The binder, a nanobody, covered a mostly helical surface on a DUF4440 domain-containing protein from Pseudomonas. Two helical stretches offered hydrophobic side chains among serine, threonine and aspartate residues, while a neighboring loop and strands offered backbone and hydroxyl groups for hydrogen bonding.

Target sequence: MIHITEEIRSHIHDLEGRRYRAMLEGDIDTFITLSHPGLTYTHSTGVVDSLSSYVAKCMDGYYQYLNLDVPIDNIQVLGNVAIVHGRMAGEIVAGGTHKTLNNRTLSIWSSLGGEWKFLAYQPTPIK

Starting nanobody: ELQLVESGGGLVQAGGSLTVSCAASGDTSNILIIGWSRQAPGKERELVAEINNDGLIKYADTVKGRFTISRDNAKNTLYLQMNSLKPEDTAMYYCAALRAISPKDYEFHWGQGTQVTVSG

Residues are numbered sequentially along each chain, not by an antibody convention. In the starting design, CDR1 rested on target Pro37, CDR2 hydrogen-bonded to target Gly38, Leu39 and Ser50, and CDR3 and several framework residues lay against the helices. All structures and effects on binding described here were computed, and none was measured in an experiment. Each variant was compared with its parent, the best design up to that point.

## Variant 1: position 105

The first mutation changed binder aspartate 105 to lysine in CDR3, where the aspartate had only grazed target Thr33. Predicted affinity increased greatly. Lys105 formed a salt bridge with target Asp29, suggesting that a positive charge suited this acidic spot. The binder also shifted, bringing its Ile33, Leu98 and Lys104 against target Ser52, Ile32 and Thr33, respectively, and giving up some CDR1 and framework packing. This variant became the parent.

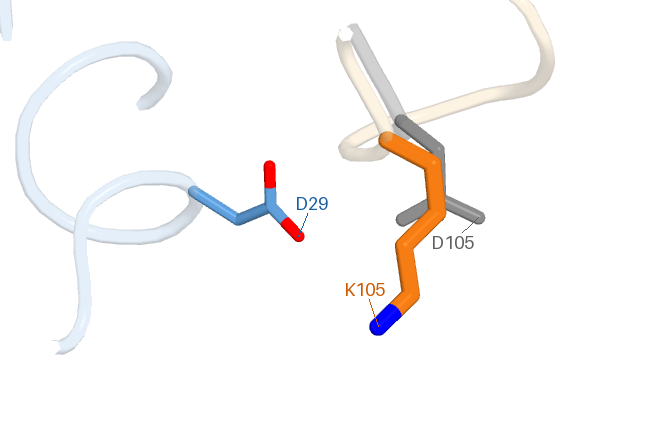
Aspartate 105 (gray) to lysine (orange) beside target Asp29 (blue), with the old binder superimposed on the new pose. Here and below, any dashes link polar atoms that lie close in one sampled model; the text follows the consensus of the predictions, so the two can differ.

## Variant 2: position 106

Next came tyrosine 106 to arginine. This CDR3 tyrosine had lain against target Asp29 and Ile32, with a backbone hydrogen bond to Asp29. The mutation was computed to be strongly unfavorable. Arginine still reached target Ile32 but sat near target Lys117, and the salt bridge from binder Lys105 disappeared. Repulsion between like charges and loss of the ring probably unsettled the loop.

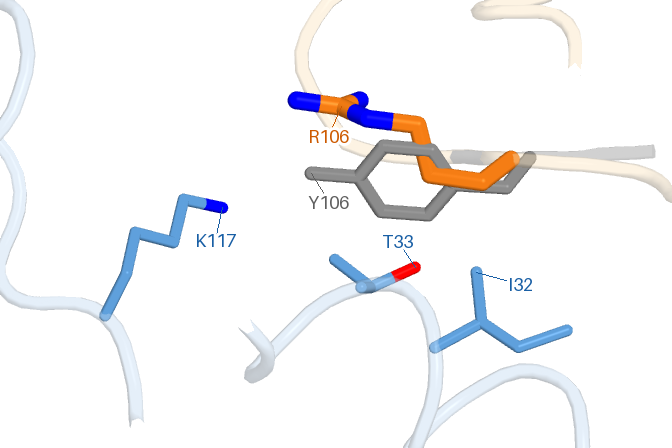
Tyrosine 106 to arginine near target Ile32, Thr33 and Lys117, with the old binder superimposed on the new pose.

## Variant 3: positions 50 and 106

Glutamate 50 to lysine, in CDR2, was paired with tyrosine 106 to tryptophan. The glutamate had hydrogen-bonded to target Ser50 and Ser52, and the tyrosine had contacted target Asp29 and Ile32. Predicted affinity decreased sharply, and the binder could not be placed reliably. Lysine cannot accept hydrogen bonds from serine, and tryptophan may have been too bulky, but the two effects could not be separated.

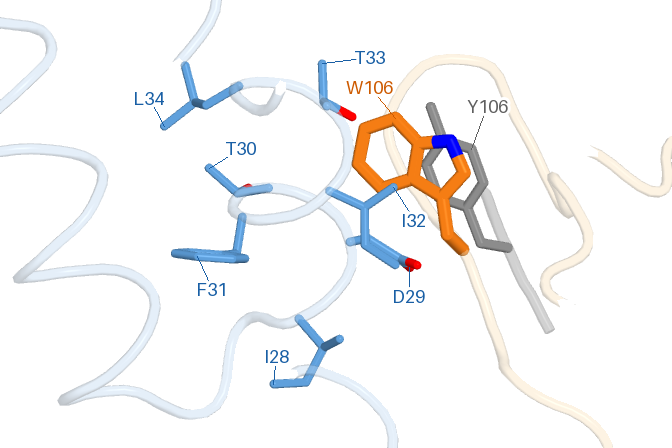
Tyrosine 106 to tryptophan, overlaid on the parent's pose, beside target residues Ile28 through Leu34.

## Variant 4: positions 50 and 52

This variant combined glutamate 50 to arginine with asparagine 52 to methionine, both in CDR2. The glutamate had bonded to the two target serines, whereas the asparagine had just brushed target Pro37. The pair was computed to be highly unfavorable and gave no dependable complex. Losing the acceptor at position 50 was again a plausible cause, although methionine may have contributed.

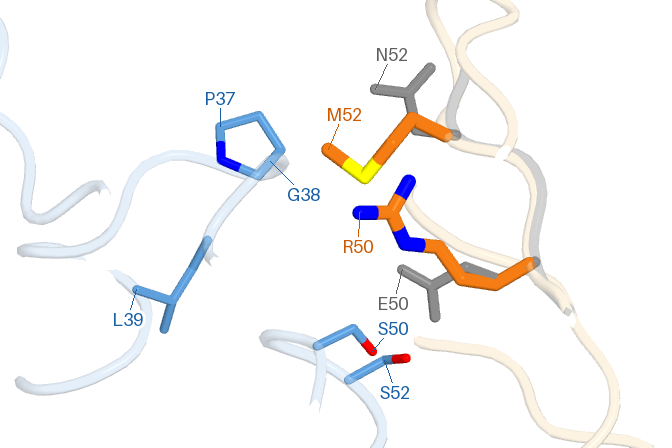
Glutamate 50 to arginine and asparagine 52 to methionine, overlaid on the parent's pose, near target Pro37, Ser50 and Ser52.

## Variant 5: position 108

Changing phenylalanine 108 to arginine replaced a CDR3 ring that had rested on target Ser52, Ala56 and Met59. A large decrease in predicted affinity followed, leaving the binding geometry uncertain. This largely nonpolar helix face probably offered little compensation for stripping water from a charged group.

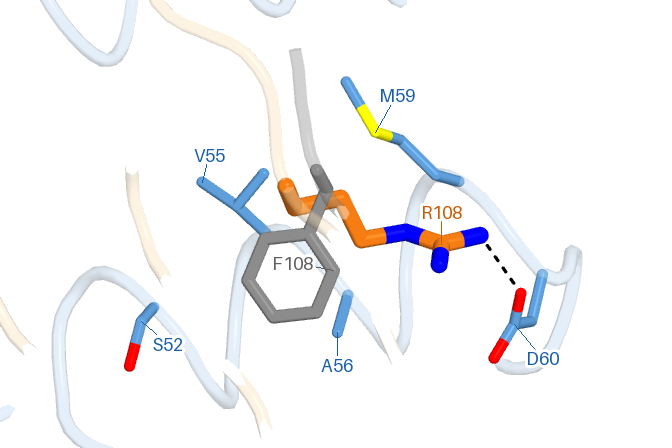
Phenylalanine 108 to arginine beside target Ser52, Val55, Ala56, Met59 and Asp60.

## Variant 6: position 50

Glutamate 50 to glutamine exchanged the carboxylate bonded to target Ser50 and Ser52 for an amide. Predicted affinity decreased steeply, and no trustworthy pose emerged. Because the two side chains are nearly equal in size, the result pointed to a need for the carboxylate itself, a stronger hydrogen-bond acceptor. That reading also fitted the lysine and arginine variants.

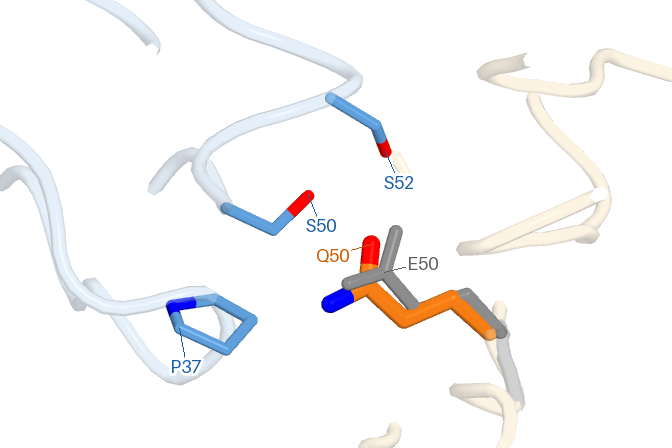
Glutamate 50 to glutamine, overlaid on the parent's pose, near target Pro37, Ser50 and Ser52.

## Variant 7: positions 33 and 108

Isoleucine 33 to leucine, in CDR1, accompanied phenylalanine 108 to isoleucine. Both original residues had touched target Ser52, and the ring had also covered target Ala56 and Met59. The combination was computed to be very unfavorable, with no reliable placement of the binder. Both mutations preserved hydrophobicity, so shape probably mattered at one or both sites.

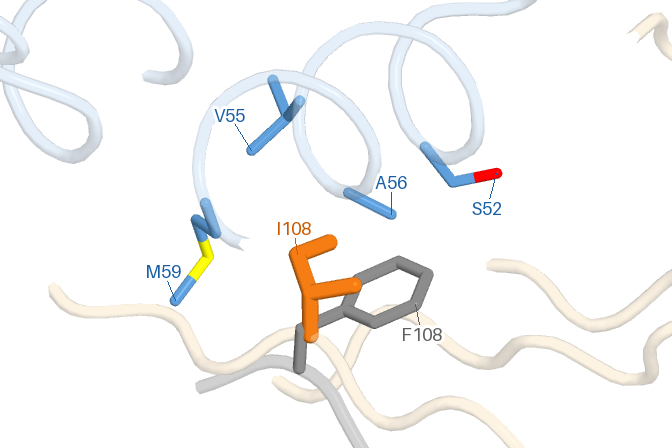
Phenylalanine 108 to isoleucine beside target Ser52, Val55, Ala56 and Met59.

## Variant 8: position 54

Aspartate 54 to leucine altered a CDR2 residue that had made no consistent contact with the target. Predicted affinity increased markedly. Leu54 settled against target Pro37, and binder Asn52 now packed against that proline and hydrogen-bonded to its backbone. Covering the nonpolar ring apparently outweighed the loss of the bonds from framework Glu44 to target Lys57 and Tyr62. The new parent carried Leu54 alongside Lys105.

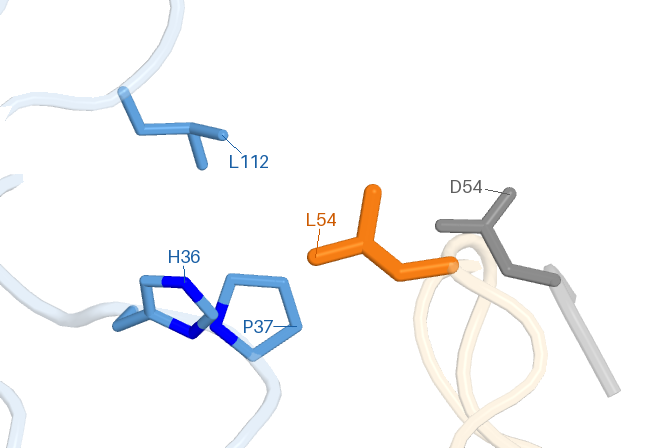
Aspartate 54 to leucine near target His36, Pro37 and Leu112.

## Variant 9: position 58

The next mutation was lysine 58 to tyrosine in CDR2. The lysine had lain against target Gly38 and hydrogen-bonded to target Thr40 and the backbone of Gly38 and Leu39. The change was computed to be unfavorable. Tyrosine made only glancing contact with target Val48, presumably because a rigid ring with one hydroxyl could not replace a flexible amine serving several acceptors.

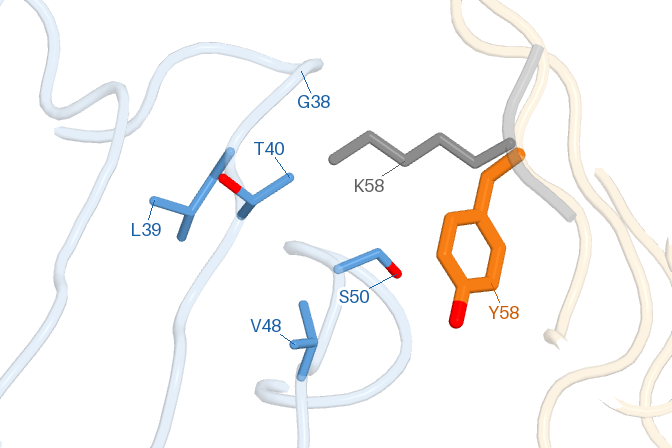
Lysine 58 to tyrosine near target Gly38, Leu39, Thr40, Val48 and Ser50.

## Variant 10: position 98

Leucine 98 to phenylalanine enlarged a CDR3 side chain that had leaned on target Ile32. Predicted affinity decreased greatly, and the complex could no longer be modelled with confidence. The broad, flat ring may not have fitted the space that leucine had occupied.

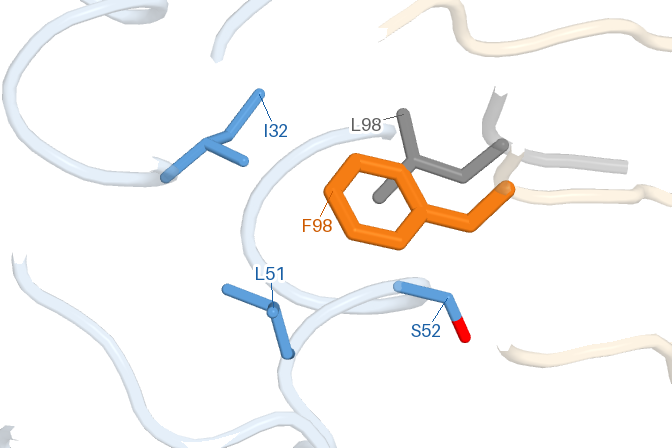
Leucine 98 to phenylalanine beside target Ile32, Leu51 and Ser52.

## Variant 11: positions 98 and 104

Leucine 98 to isoleucine was combined with lysine 104 to leucine. These CDR3 residues had touched target Ile32 and Thr33, respectively. Together the mutations decreased predicted affinity. Both contacts survived, Ile98 also reached target Ser52, and binder Glu44 regained its salt bridge. However, binder Tyr106 lost its packing against target Asp29 and a hydrogen bond to target Thr33, so the cost may have been indirect.

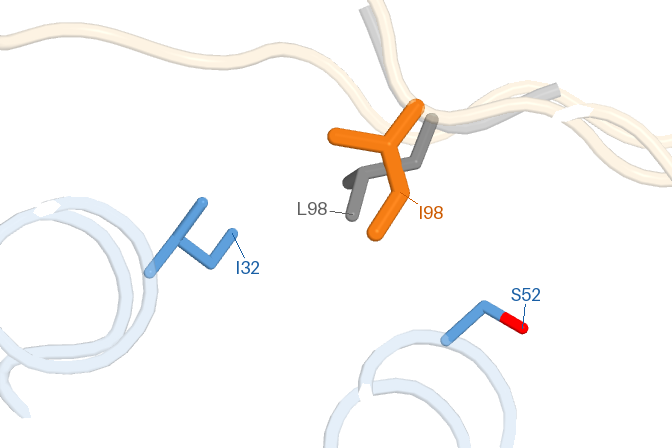
Leucine 98 to isoleucine beside target Ile32 and Ser52.

## Variant 12: positions 54 and 108

Here leucine 54 to phenylalanine came with phenylalanine 108 to serine. The leucine had covered target Pro37, and the phenylalanine had spanned target Ser52, Val55, Ala56 and Met59. The variant was computed to be strongly unfavorable, and its pose was unresolved. A small, polar serine probably left the helix face uncovered, though the larger residue at position 54 could also have interfered.

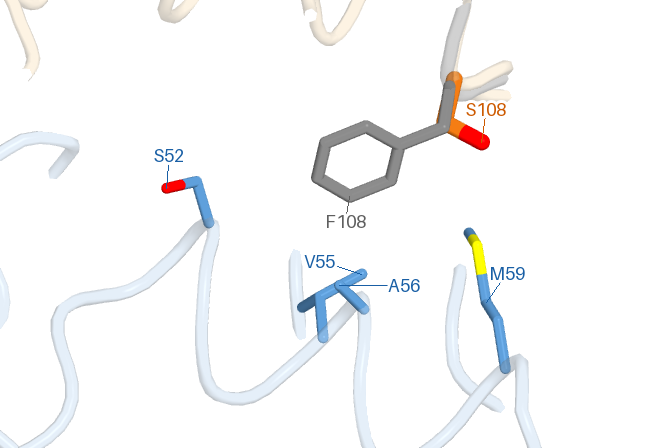
Phenylalanine 108 to serine, overlaid on the parent's pose, beside target Ser52, Val55, Ala56 and Met59.

## Variant 13: positions 105 and 108

Lysine 105 to arginine and phenylalanine 108 to arginine changed both the partner of target Asp29 and the ring over the helix bearing target Met59. There was a large decrease in predicted affinity and no credible pose. Arg108 alone had behaved similarly and could account for this, so the effect of Arg105 remained unknown.

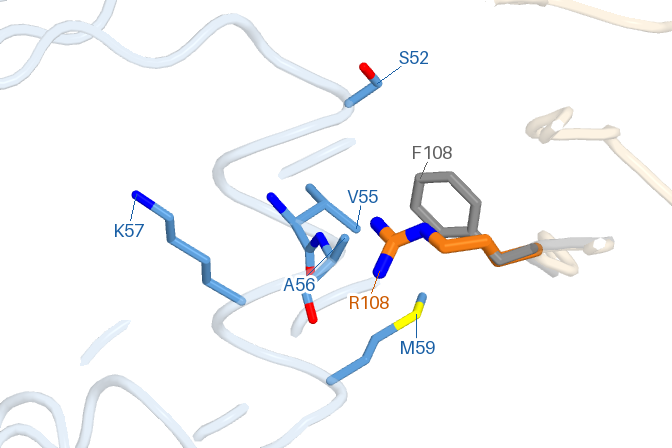
Phenylalanine 108 to arginine, overlaid on the parent's pose, near target Ser52, Val55, Ala56, Lys57 and Met59.

## Variant 14: position 104

Lysine 104 to tyrosine replaced a side chain lying against target Thr33. Predicted affinity decreased. Tyr104 kept that contact, but binder Tyr106 lost both its packing and its hydrogen bond with the same threonine. As Tyr106 had also lost contacts in the variant containing Leu104, lysine may have been better at leaving it seated.

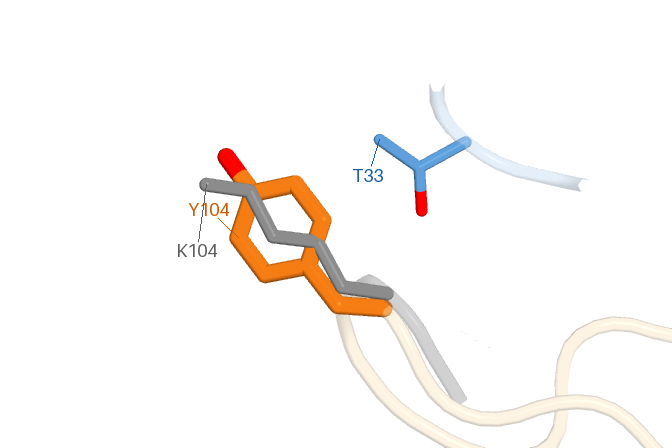
Lysine 104 to tyrosine beside target Thr33.

## Variant 15: positions 100 and 108

Alanine 100 to glutamate was paired with phenylalanine 108 to leucine, both in CDR3. The alanine had lacked a persistent target contact, while the ring had covered target Ser52, Val55, Ala56 and Met59. The pair was computed to be favorable. Leu108 touched only target Ala56 and Met59, and Glu100 found no stable partner. These contacts did not explain the gain, and neither mutation could be credited alone. Both were carried into the parent.

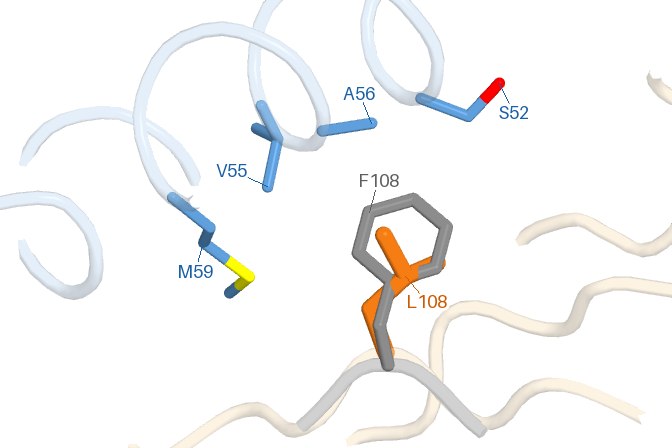
Phenylalanine 108 to leucine beside target Ser52, Val55, Ala56 and Met59.

## Variant 16: positions 54 and 108

Leucine 54 to isoleucine accompanied leucine 108 to glycine. In the parent, Leu54 had contacted target Pro37 and Leu112, and Leu108 had met target Ala56 and Met59. Predicted affinity decreased sharply, with no well-defined complex. Glycine removed the side chain and may have loosened the loop, although the altered branching at position 54 could have added to the loss.

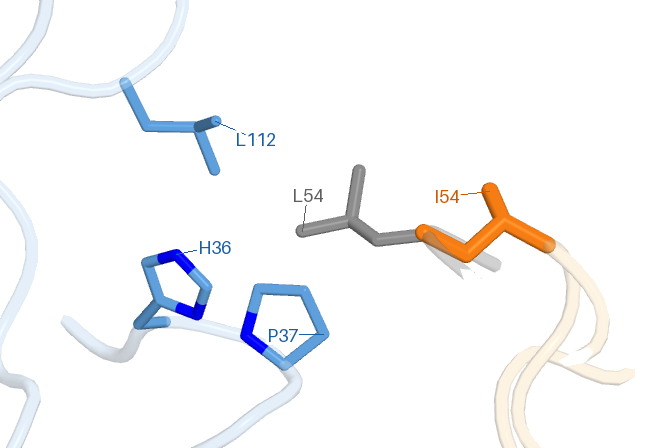
Leucine 54 to isoleucine near target His36, Pro37 and Leu112.

## Variant 17: position 53

Asparagine 53 to proline changed a CDR2 residue that had only skimmed target Pro37. This mutation was computed to be highly unfavorable. Pro53 packed against target Pro37 and binder Glu44 recovered its salt bridge, but binder Asn52 lost its hydrogen bond to the target backbone. Binder Lys58 also lost its packing against target Gly38, and framework Arg45 its salt bridge with target Asp60. Proline's restricted backbone probably distorted CDR2.

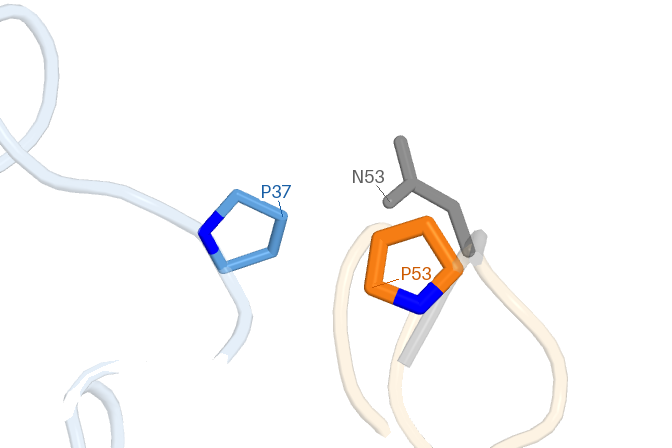
Asparagine 53 to proline beside target Pro37.

## What the predictions favored

The best design overall was variant 15, whose predicted affinity was far above that of the start. It carried aspartate 54 to leucine, alanine 100 to glutamate, aspartate 105 to lysine and phenylalanine 108 to leucine.

Final nanobody: ELQLVESGGGLVQAGGSLTVSCAASGDTSNILIIGWSRQAPGKERELVAEINNLGLIKYADTVKGRFTISRDNAKNTLYLQMNSLKPEDTAMYYCAALREISPKKYELHWGQGTQVTVSG

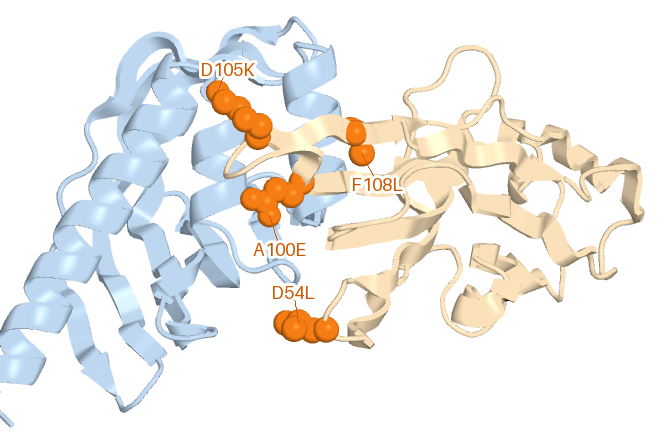
The final complex, with the target in pale blue, the binder in pale orange and the side chains that differ from the start as orange spheres.

The predictions favored a binder with well-matched polar groups: a lysine at position 105 for target Asp29, a carboxylate at 50 for target Ser50 and Ser52, and a lysine at 58 for the target backbone at Gly38 and Leu39. For packing, they favored leucine at 54 over target Pro37, leucine at 98 and tyrosine at 106 around target Ile32, and leucine or phenylalanine at 108 against target Ala56 and Met59. Lysine was preferred at 104, beside target Thr33.

They argued against removing the negative charge at binder position 50, placing arginine at 106 or 108, introducing aromatic rings at 58, 98 or 104, and putting proline at 53. Serine, glycine and isoleucine at 108 also appeared unfavorable, although each was tested only alongside another mutation.